The target was a DUF3173 family protein from Streptococcaceae.

Target sequence: MIILVDKNDLMQLTGYSKTQSQNLIRRAKEKLVLEGLDWYKNKAIGRVPILAVEEILGYPIRNDTIEDVEKVG

Starting nanobody, numbered sequentially along the chain: QVQLQESGGGLVQAGGSLRLSCKASGITGGILRMTWYRQAPGKERELVALIIDSDFIITVDSVKGRFTISRDNVQNTVYLEMNNLKPEDTAVYYCNALDRRTFREYWGQGTQVTVSS

Predicted complex (target, then binder):
């Protein structure tokens, strides 16, 4: 199971501003489109895999978020 | 061929200042994110500061107010202004860049910063 996050989830997890969290979602979608996931071109999609966000940031947001994926699965 | 070259490290007394530079060449799509990490002896590499685009800056709490990251898009260079340096800032500082077009990550070789009391 892939953990998906939206702007509000990122704000709560990181404490970053609304604008910063929106930027991360947008950049993650751009990366996913480059990887061939064309549905992320859809402006209405507001949720992305948390790992895509972490690749934009260059550091993990939370270890328990990743462990939660394993525990749920 | 992408190359990141750090410079500006060295030996400095506590309370002093240094300016680290990281010049990127070969990144034709532009730079999405520039990051400074550091690794002290016996410790894991840790984030120090990052800048995404020109306006999304993160600085970790331990250096907030003392270190400032900035970038020069004309010269493809990122800087780390380090003020009021403390012995605990002693580490090898690494520059990292994320290509805007390809999302590939590149690393510099590191520059040593040593802060003496």
């Amino acid at each position: 199971m892939i953990i998906l996050v939206d702007k509000n989830d990122l704000m709560q997890l990181t404490g970053y501003s609304k604008t910063q969290s929106q930027n991360l979602i947008r950049r993650a979608k751009e990366k996913l489109v480059l990887e061939g996931l064309d549905w992320y071109k859809n402006k209405a999609i507001g949720r992305v895999p948390i790992l895509a966000v972490e690749e934009i940031l260059g550091y993990p947001i939370r270890n328990d978020t990743i462990e939660d994926v394993e525990k749920v699965g | 061929q992408v190359q990141l070259q750090e410079s500006g490290g060295g030996l400095v007394q506590a309370g002093g200042s240094l300016r680290l530079s990281c010049k990127a060449s070969g990144i034709t799509g532009g730079i999405l994110r520039m990051t400074w990490y550091r690794q002290a002896p016996g410790k894991e590499r840790e984030l120090v500061a990052l800048i995404i685009d020109s306006d999304f800056i993160i600085t970790v709490d331990s250096v907030k107010g003392r270190f400032t990251i900035s970038r020069d898009n004309v010269q493809n260079t990122v800087y780390l202004e380090m003020n009021n340096l403390k012995p605990e800032d002693t580490a090898v500082y690494y520059c990292n860049a994320l290509d805007r077009r390809t999302f590939r990550e590149y690393w510099g070789q590191g520059t040593q910063v040593t802060v003496s009391s």

Every structure and binding effect described here was predicted by computation rather than measured.

## Step 1: L32Q/R100Y

Once L32Q/R100Y was introduced, the nanobody became a far weaker predicted binder, and the starting design remained the incumbent, the best design so far. Binder Leu32 in CDR1 had rested against target Arg27 and Ile56, while binder Arg100 in CDR3 lay near the like charge of Arg27. The variant could not be placed reliably, so any relief of that repulsion was apparently outweighed, perhaps by the loss of nonpolar packing.

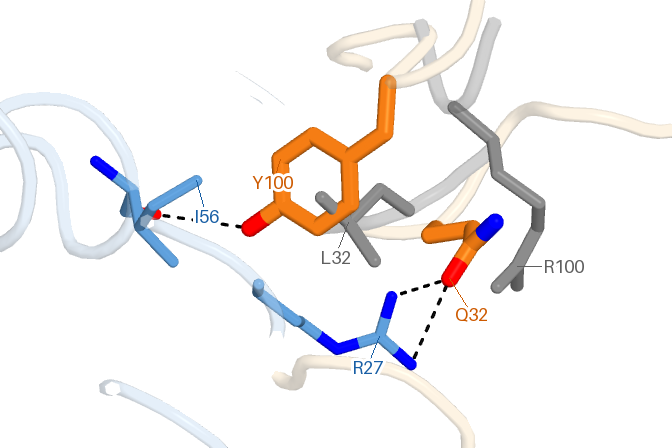
L32Q/R100Y beside target Arg27 and Ile56, with old side chains in gray, new ones in orange and target residues in blue. Throughout, dashed lines are the polar contacts of just the one model drawn; a bond that most other predictions lack is treated as absent in the text.

## Step 2: I52L/I58T

With I52L/I58T, predicted binding deteriorated sharply, and both swaps were discarded. In the binder's CDR2, Ile52 had grazed target Asn23, Leu24, Ile56 and Leu57, and binder Ile58 had leaned on target Tyr16. No dependable complex emerged to show whether the altered branching or the smaller, more polar threonine was responsible.

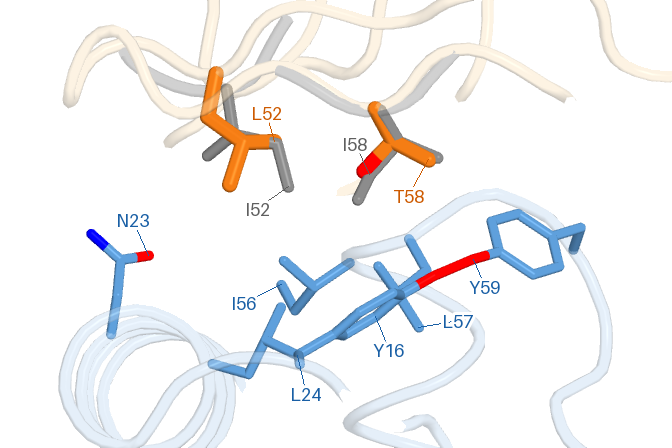
I52L/I58T overlaid on the earlier pose, near target Tyr16, Asn23, Leu24, Ile56 and Leu57.

## Step 3: I52A/T102A

Carrying I52A/T102A, the nanobody was expected to bind far more weakly than the incumbent, which was kept. Binder Ile52 had made only glancing contacts, and Thr102 in CDR3 had just brushed target Leu34. Such light contacts hardly explained why the variant lacked a credible binding mode; either side chain may have helped shape its own loop.

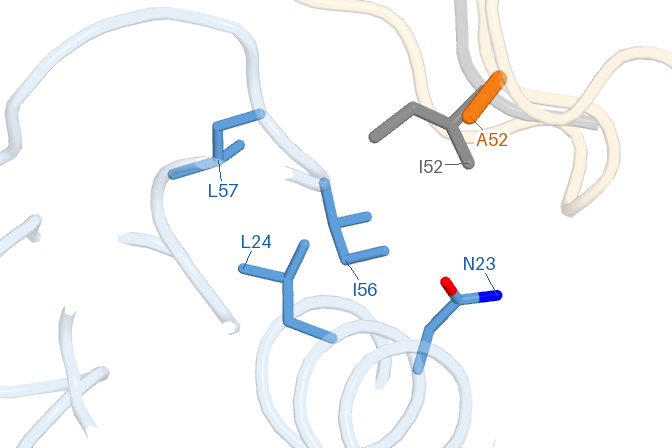
I52A overlaid on the earlier pose, facing target Asn23, Leu24, Ile56 and Leu57.

## Step 4: D53S/I57L

Introducing D53S/I57L made modelled binding much weaker, and the pair was dropped. Binder Asp53 in CDR2 had formed a salt bridge with target Arg27 and a hydrogen bond with Asn23, whereas binder Ile57 had scarcely reached target Gln20. The variant's position was uncertain. Because serine cannot form a salt bridge, the lost charge seemed the likelier cause, although it was not tested alone.

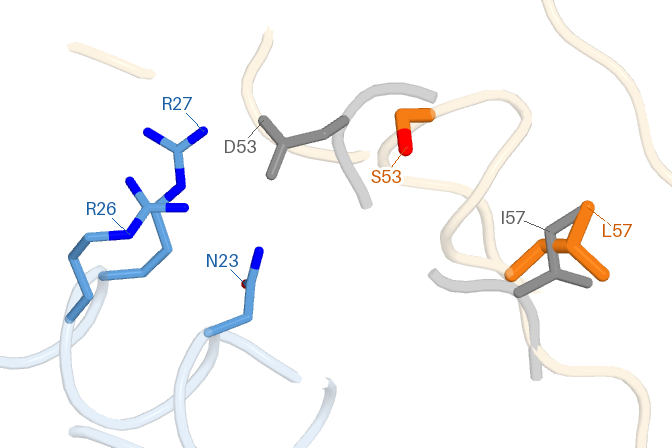
D53S/I57L superimposed on the earlier pose, with target Asn23, Arg26 and Arg27.

## Step 5: I52L/F56S

With I52L/F56S, computed binding fell far below that of the incumbent, which stayed in place. The ring of binder Phe56 in CDR2 had covered target Tyr16, Gln20 and Leu24, next to the light contacts of binder Ile52. Serine offered much less nonpolar surface, but without a trustworthy pose the effects of the two swaps could not be traced.

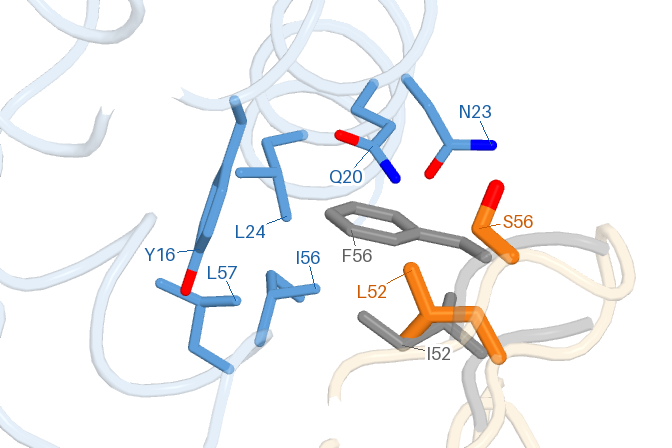
I52L/F56S laid onto the earlier pose, among target Tyr16, Gln20, Asn23 and Leu24.

## Step 6: S54D/I58T

Carrying S54D/I58T, the nanobody was predicted to bind about as well as the incumbent, and the variant was not adopted. Binder position 54 in CDR2 made no persistent contact as either serine or aspartate. Binder Thr58 preserved the packing against target Tyr16 and added a hydrogen bond to it, suggesting that a small polar residue was tolerated there in this setting.

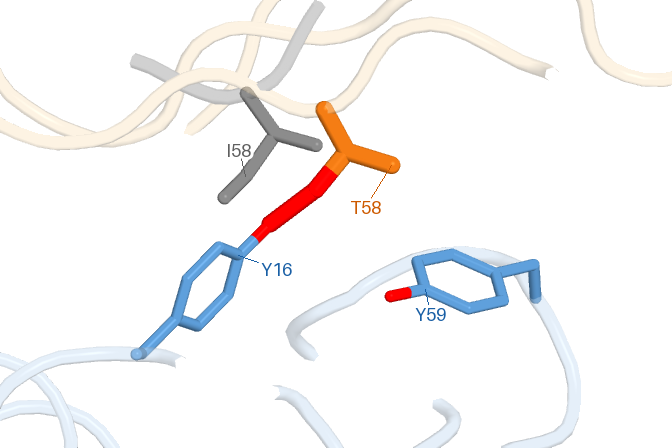
I58T beside target Tyr16 and Tyr59.

## Step 7: I52L/S54D/F56S

Once I52L/S54D/F56S was introduced, the nanobody became a tighter predicted binder and replaced the incumbent. Binder Asp54 now hydrogen-bonded to target Asn23, a partner that binder Asp53 gave up. Binder Ser56 no longer reached target Leu24, but stayed against Tyr16 and Gln20 and hydrogen-bonded to the latter, while binder Leu52 made only light contacts. Elsewhere, binder Ile58 and Arg100 gained packing against target Leu57 and Arg27, respectively, and binder Leu50 left target Tyr59.

Only S54D separated this variant from that of step 5, so the aspartate accounted for the difference between them. Since it had brought no net gain in step 6, its value appeared to depend on the surrounding loop.

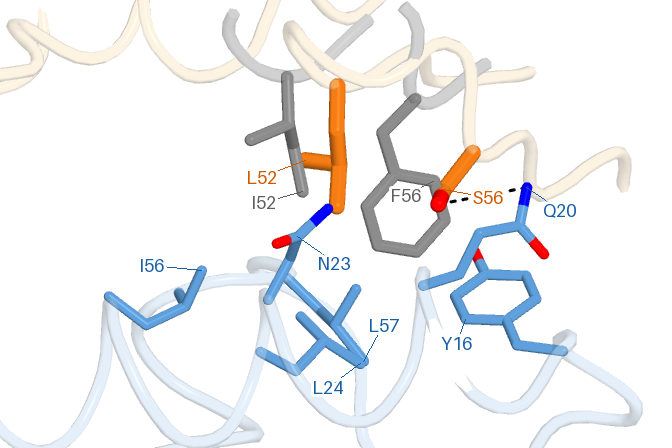
I52L and F56S with target Tyr16, Gln20, Asn23, Leu24, Ile56 and Leu57.

## Step 8: S56L/F103G

With S56L/F103G, modelled binding deteriorated severely, and neither swap was retained. Binder Phe103 in CDR3 had nestled against target Glu30, Lys31, Leu34 and Ile56, a helical surface whose aliphatic groups suit an aromatic ring. Glycine removed that ring, while leucine removed the hydroxyl that binder Ser56 offered to target Gln20. Either loss could have left the complex as poorly defined as it was.

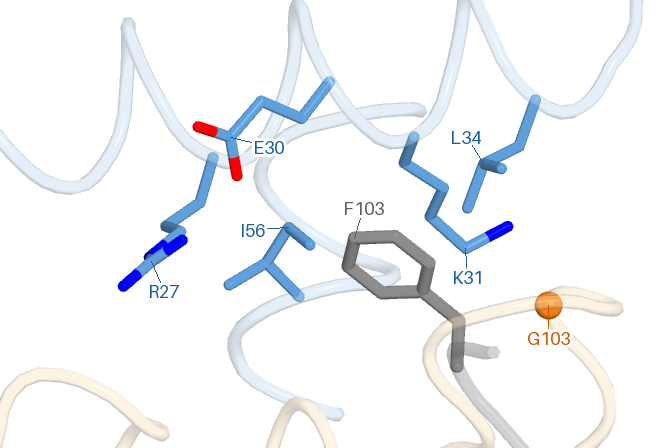
F103G opposite target Arg27, Glu30, Lys31, Leu34 and Ile56.

## Step 9: D53E/R100T

Carrying D53E/R100T, the nanobody was expected to be a far weaker binder than the incumbent and was set aside. Both binder residues had engaged target Arg27, Asp53 through a salt bridge and Arg100 through packing despite their shared charge. No reliable pose resulted. Glutamate may have been too long for the bridge, or threonine too short for the packing.

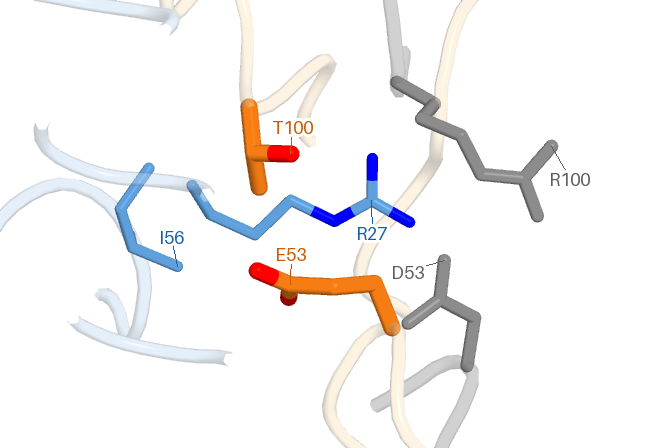
D53E/R100T overlaid on the earlier pose, beside target Arg27 and Ile56.

## Step 10: I57Y/D99E

Introducing I57Y/D99E tightened predicted binding, and this variant became the incumbent. Binder Tyr57 kept the backbone hydrogen bond to target Tyr16 that isoleucine had made, and binder position 99 in CDR3 still had no lasting contact. Binder Arg33 and Leu50 gained packing against target Gly58, although Arg33 lost a hydrogen bond to the backbone of target Leu57 and binder Leu98 eased away from target Ile56. The benefit may have been indirect and could not be assigned to either swap.

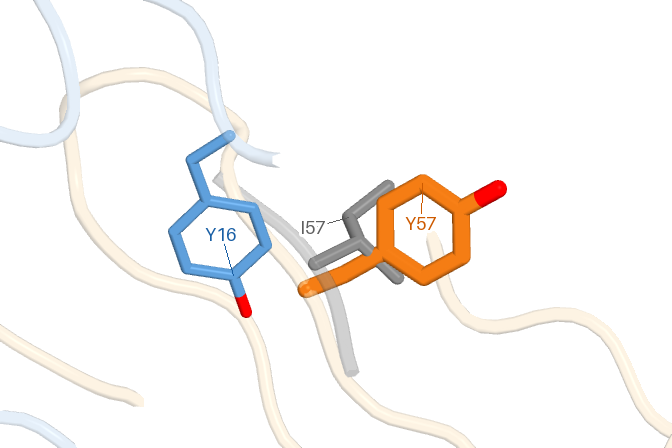
I57Y next to target Tyr16.

## Step 11: Y57N/F103G

With Y57N/F103G, computed binding worsened greatly, leaving the incumbent unchanged. The variant found no convincing placement. Asparagine could in principle have kept the backbone bond between binder Tyr57 and target Tyr16, whereas glycine could not replace the packing of binder Phe103. As in step 8, this pointed toward the ring, though again a second swap confounded the comparison.

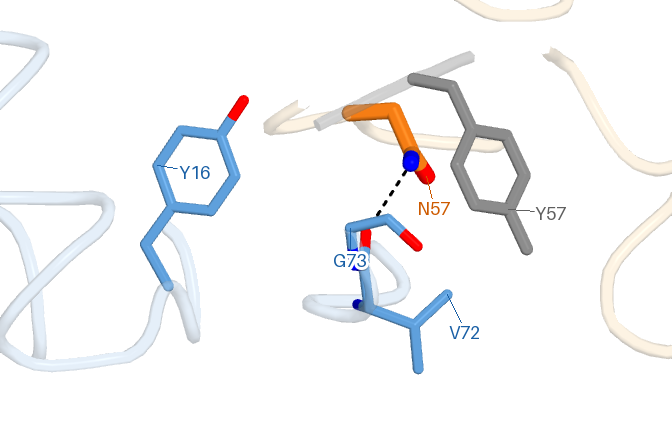
Y57N with target Tyr16, Val72 and Gly73.

## Step 12: L52I/S56F

Carrying L52I/S56F, which restored two starting residues, the nanobody was predicted to bind far more weakly and was rejected. Binder Ile52 pressed against target Leu57 and binder Phe56 regained target Leu24, but the pose shifted. Several original contacts returned, and target Asn23 switched its hydrogen bond from binder Asp54 back to Asp53. Binder Arg33 and Leu50 also lost their packing against target Gly58. The restored pair seemed to gain local packing at the expense of the wider arrangement.

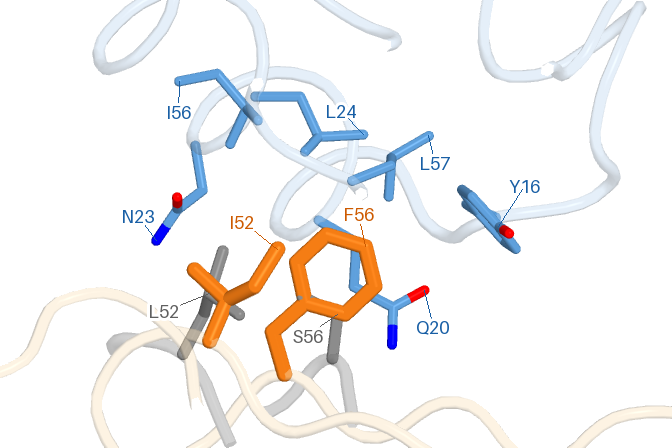
L52I/S56F among target Tyr16, Gln20, Asn23, Leu24 and Leu57.

## Step 13: L50N/L98R/R100Q

Once L50N/L98R/R100Q was introduced, modelled binding became far weaker, and the incumbent stood. Binder Leu50 in CDR2 had lain against target Leu57 and Gly58; in CDR3, Leu98 had skimmed target Ile56 and Arg100 had met target Arg27. Placing polar or charged groups against nonpolar surface was plausibly costly, but the uncertain pose left all three swaps under suspicion.

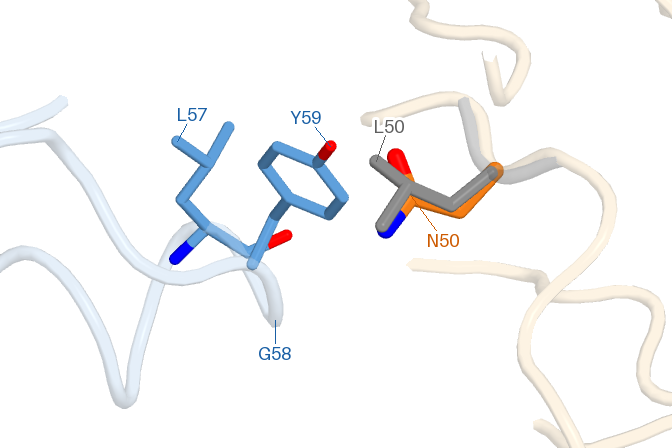
L50N superimposed on the earlier pose, beside target Leu57, Gly58 and Tyr59.

## Step 14: L32M/Y57F

With L32M/Y57F, predicted binding declined steeply, and the pair was discarded. Binder Met32 touched target Arg27 and Ile56 as leucine had, and binder Phe57 retained the backbone hydrogen bond to target Tyr16. The contacts did not explain so large a loss from two conservative swaps.

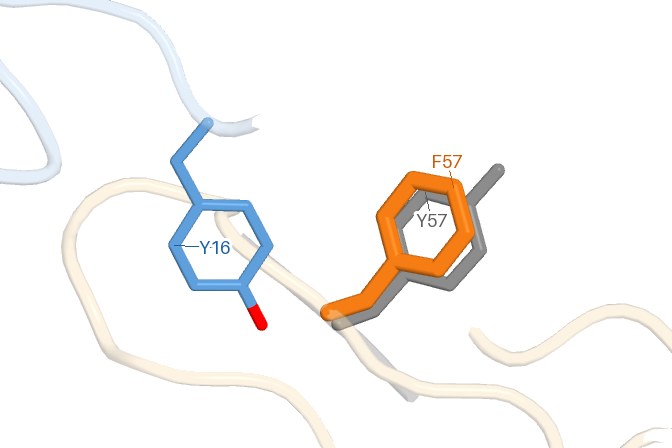
Y57F next to target Tyr16.

## Step 15: R33Y/D54N

Carrying R33Y/D54N, the nanobody was expected to bind much more weakly than the incumbent and was not kept. Binder Arg33 in CDR1 had hydrogen-bonded to the backbone of target Glu55 and Ile56 while lying along Leu57 and Gly58. Arginine suits the exposed carbonyls at a helix end, which tyrosine probably could not engage as fully. The second swap also neutralized binder Asp54, the partner of target Asn23, and no well-defined complex was available to separate these effects.

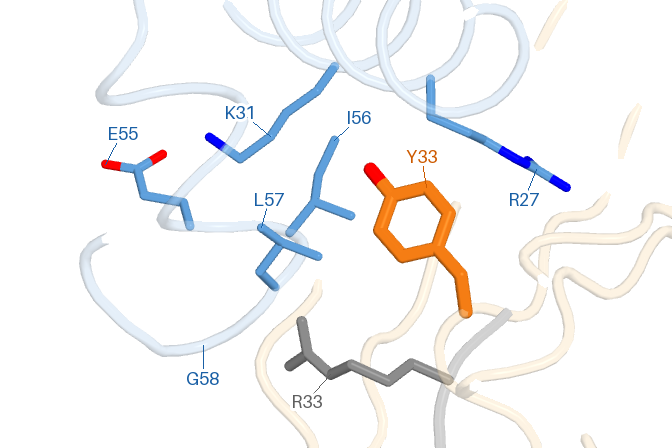
R33Y near target Glu55, Ile56, Leu57 and Gly58.

## Step 16: S56T/I58H

Introducing S56T/I58H gave a tighter predicted binder, which was carried forward as the incumbent. Binder Thr56 stayed against target Tyr16 and Gln20 and formed a hydrogen bond to Gln20 that serine had lacked in the preceding incumbent. Binder His58 kept contact with target Tyr59 but released Leu57, and framework Leu47 of the binder lost its contact with that tyrosine. Threonine's branch may have oriented its hydroxyl, and histidine may have suited the aromatic neighbour, but neither contribution was isolated.

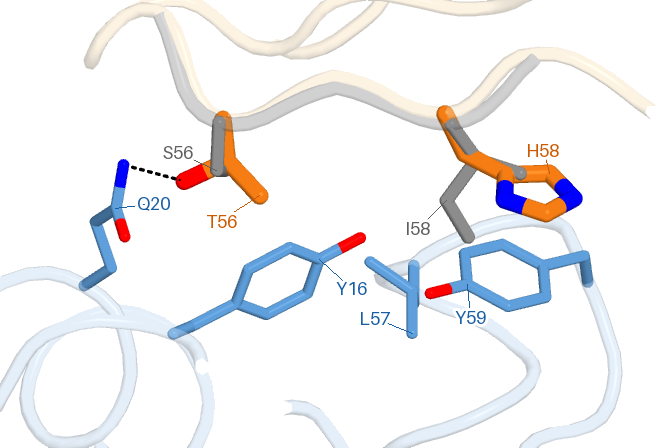
S56T/I58H with target Tyr16, Gln20, Leu57 and Tyr59.

## Step 17: T56S/H58T/R100G

With T56S/H58T/R100G, computed binding deteriorated sharply, and the incumbent was retained. Binder Ser56 preserved the contacts of threonine, and binder Thr58 added hydrogen bonds to target Tyr16 and Tyr59. However, binder Gly100 hardly reached target Arg27, binder Arg33 and Leu50 withdrew from target Gly58, and binder Tyr57 lost its backbone bond to target Tyr16. The new hydrogen bonds apparently could not offset these scattered losses.

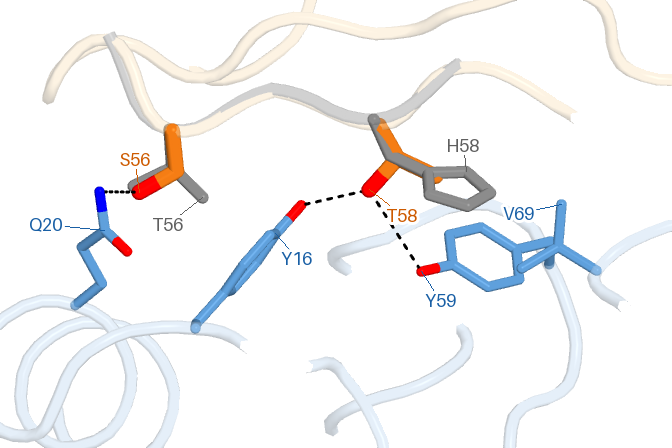
T56S and H58T near target Tyr16, Gln20 and Tyr59, with the old binder laid onto the new pose.

## Step 18: L32Y/T56K/F103Q

Carrying L32Y/T56K/F103Q, the nanobody was predicted to be a far weaker binder and was rejected. The swaps enlarged binder Leu32 beside target Arg27, put a long cation where binder Thr56 had bonded to target Gln20, and replaced the ring of binder Phe103 with an amide. Any of these could have contributed, and the variant's placement was too uncertain to tell.

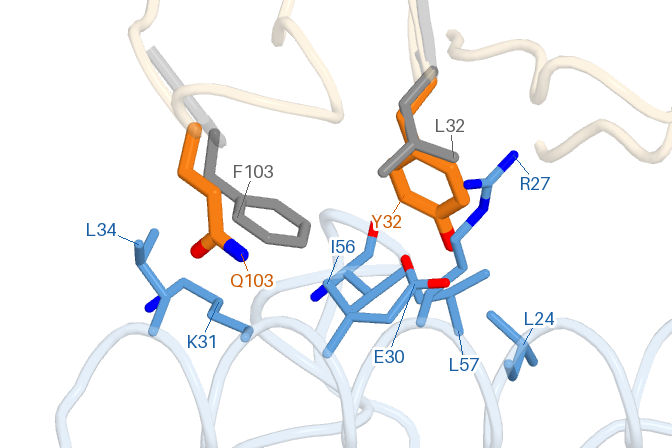
L32Y and F103Q overlaid on the earlier pose, with target Arg27, Glu30, Lys31, Leu34 and Ile56.

## The final design and the target's preferences

The best design was that of step 16, which was predicted to bind far better than the start. It carried I52L/S54D/F56T/I57Y/I58H/D99E, accumulated in steps 7, 10 and 16, and its interface was modelled with confidence.

Final sequence: QVQLQESGGGLVQAGGSLRLSCKASGITGGILRMTWYRQAPGKERELVALILDDDTYHTVDSVKGRFTISRDNVQNTVYLEMNNLKPEDTAVYYCNALERRTFREYWGQGTQVTVSS

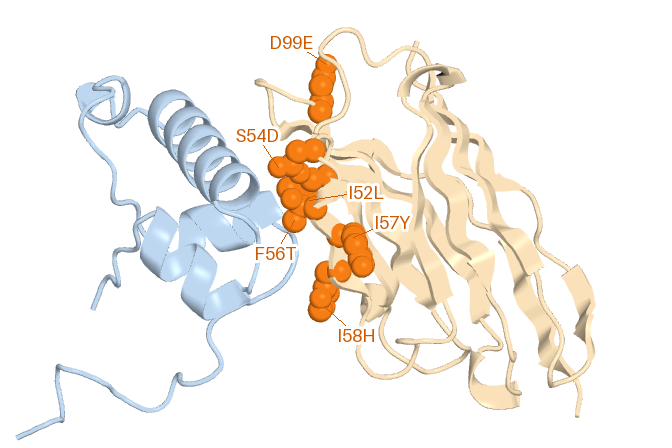
The final complex, with the target in pale blue, the binder in pale orange and side chains that differ from the start as orange spheres.

The predictions favored a largely polar CDR2 face, with binder Asp53 paired to target Arg27, binder Asp54 bonded to target Asn23, and a small hydroxyl residue at binder position 56 against target Tyr16 and Gln20. This preference depended on context, since the binder's Leu52 and Ser56 were favored only once Asp54 joined them. Binder Tyr57 offered its backbone to target Tyr16, and binder His58 met target Tyr59.

Around this loop, the predictions favored retaining binder Arg33 for the target backbone at Glu55 and Ile56, and aromatic Phe103 for the target patch of Glu30, Lys31, Leu34 and Ile56. They also favored nonpolar binder Leu50 against target Gly58 and Tyr59, and binder Leu32 and the long Arg100 against target Arg27.

Every variant that replaced binder Leu32, Arg33, Leu50, Asp53, Arg100 or Phe103 was strongly disfavored, though always in the company of other swaps. The predictions thus argued against stripping these side chains, against returning bulk to binder position 56 in the remodelled loop, and against assuming that an extra hydrogen bond or one fewer like charge would be enough to improve a design.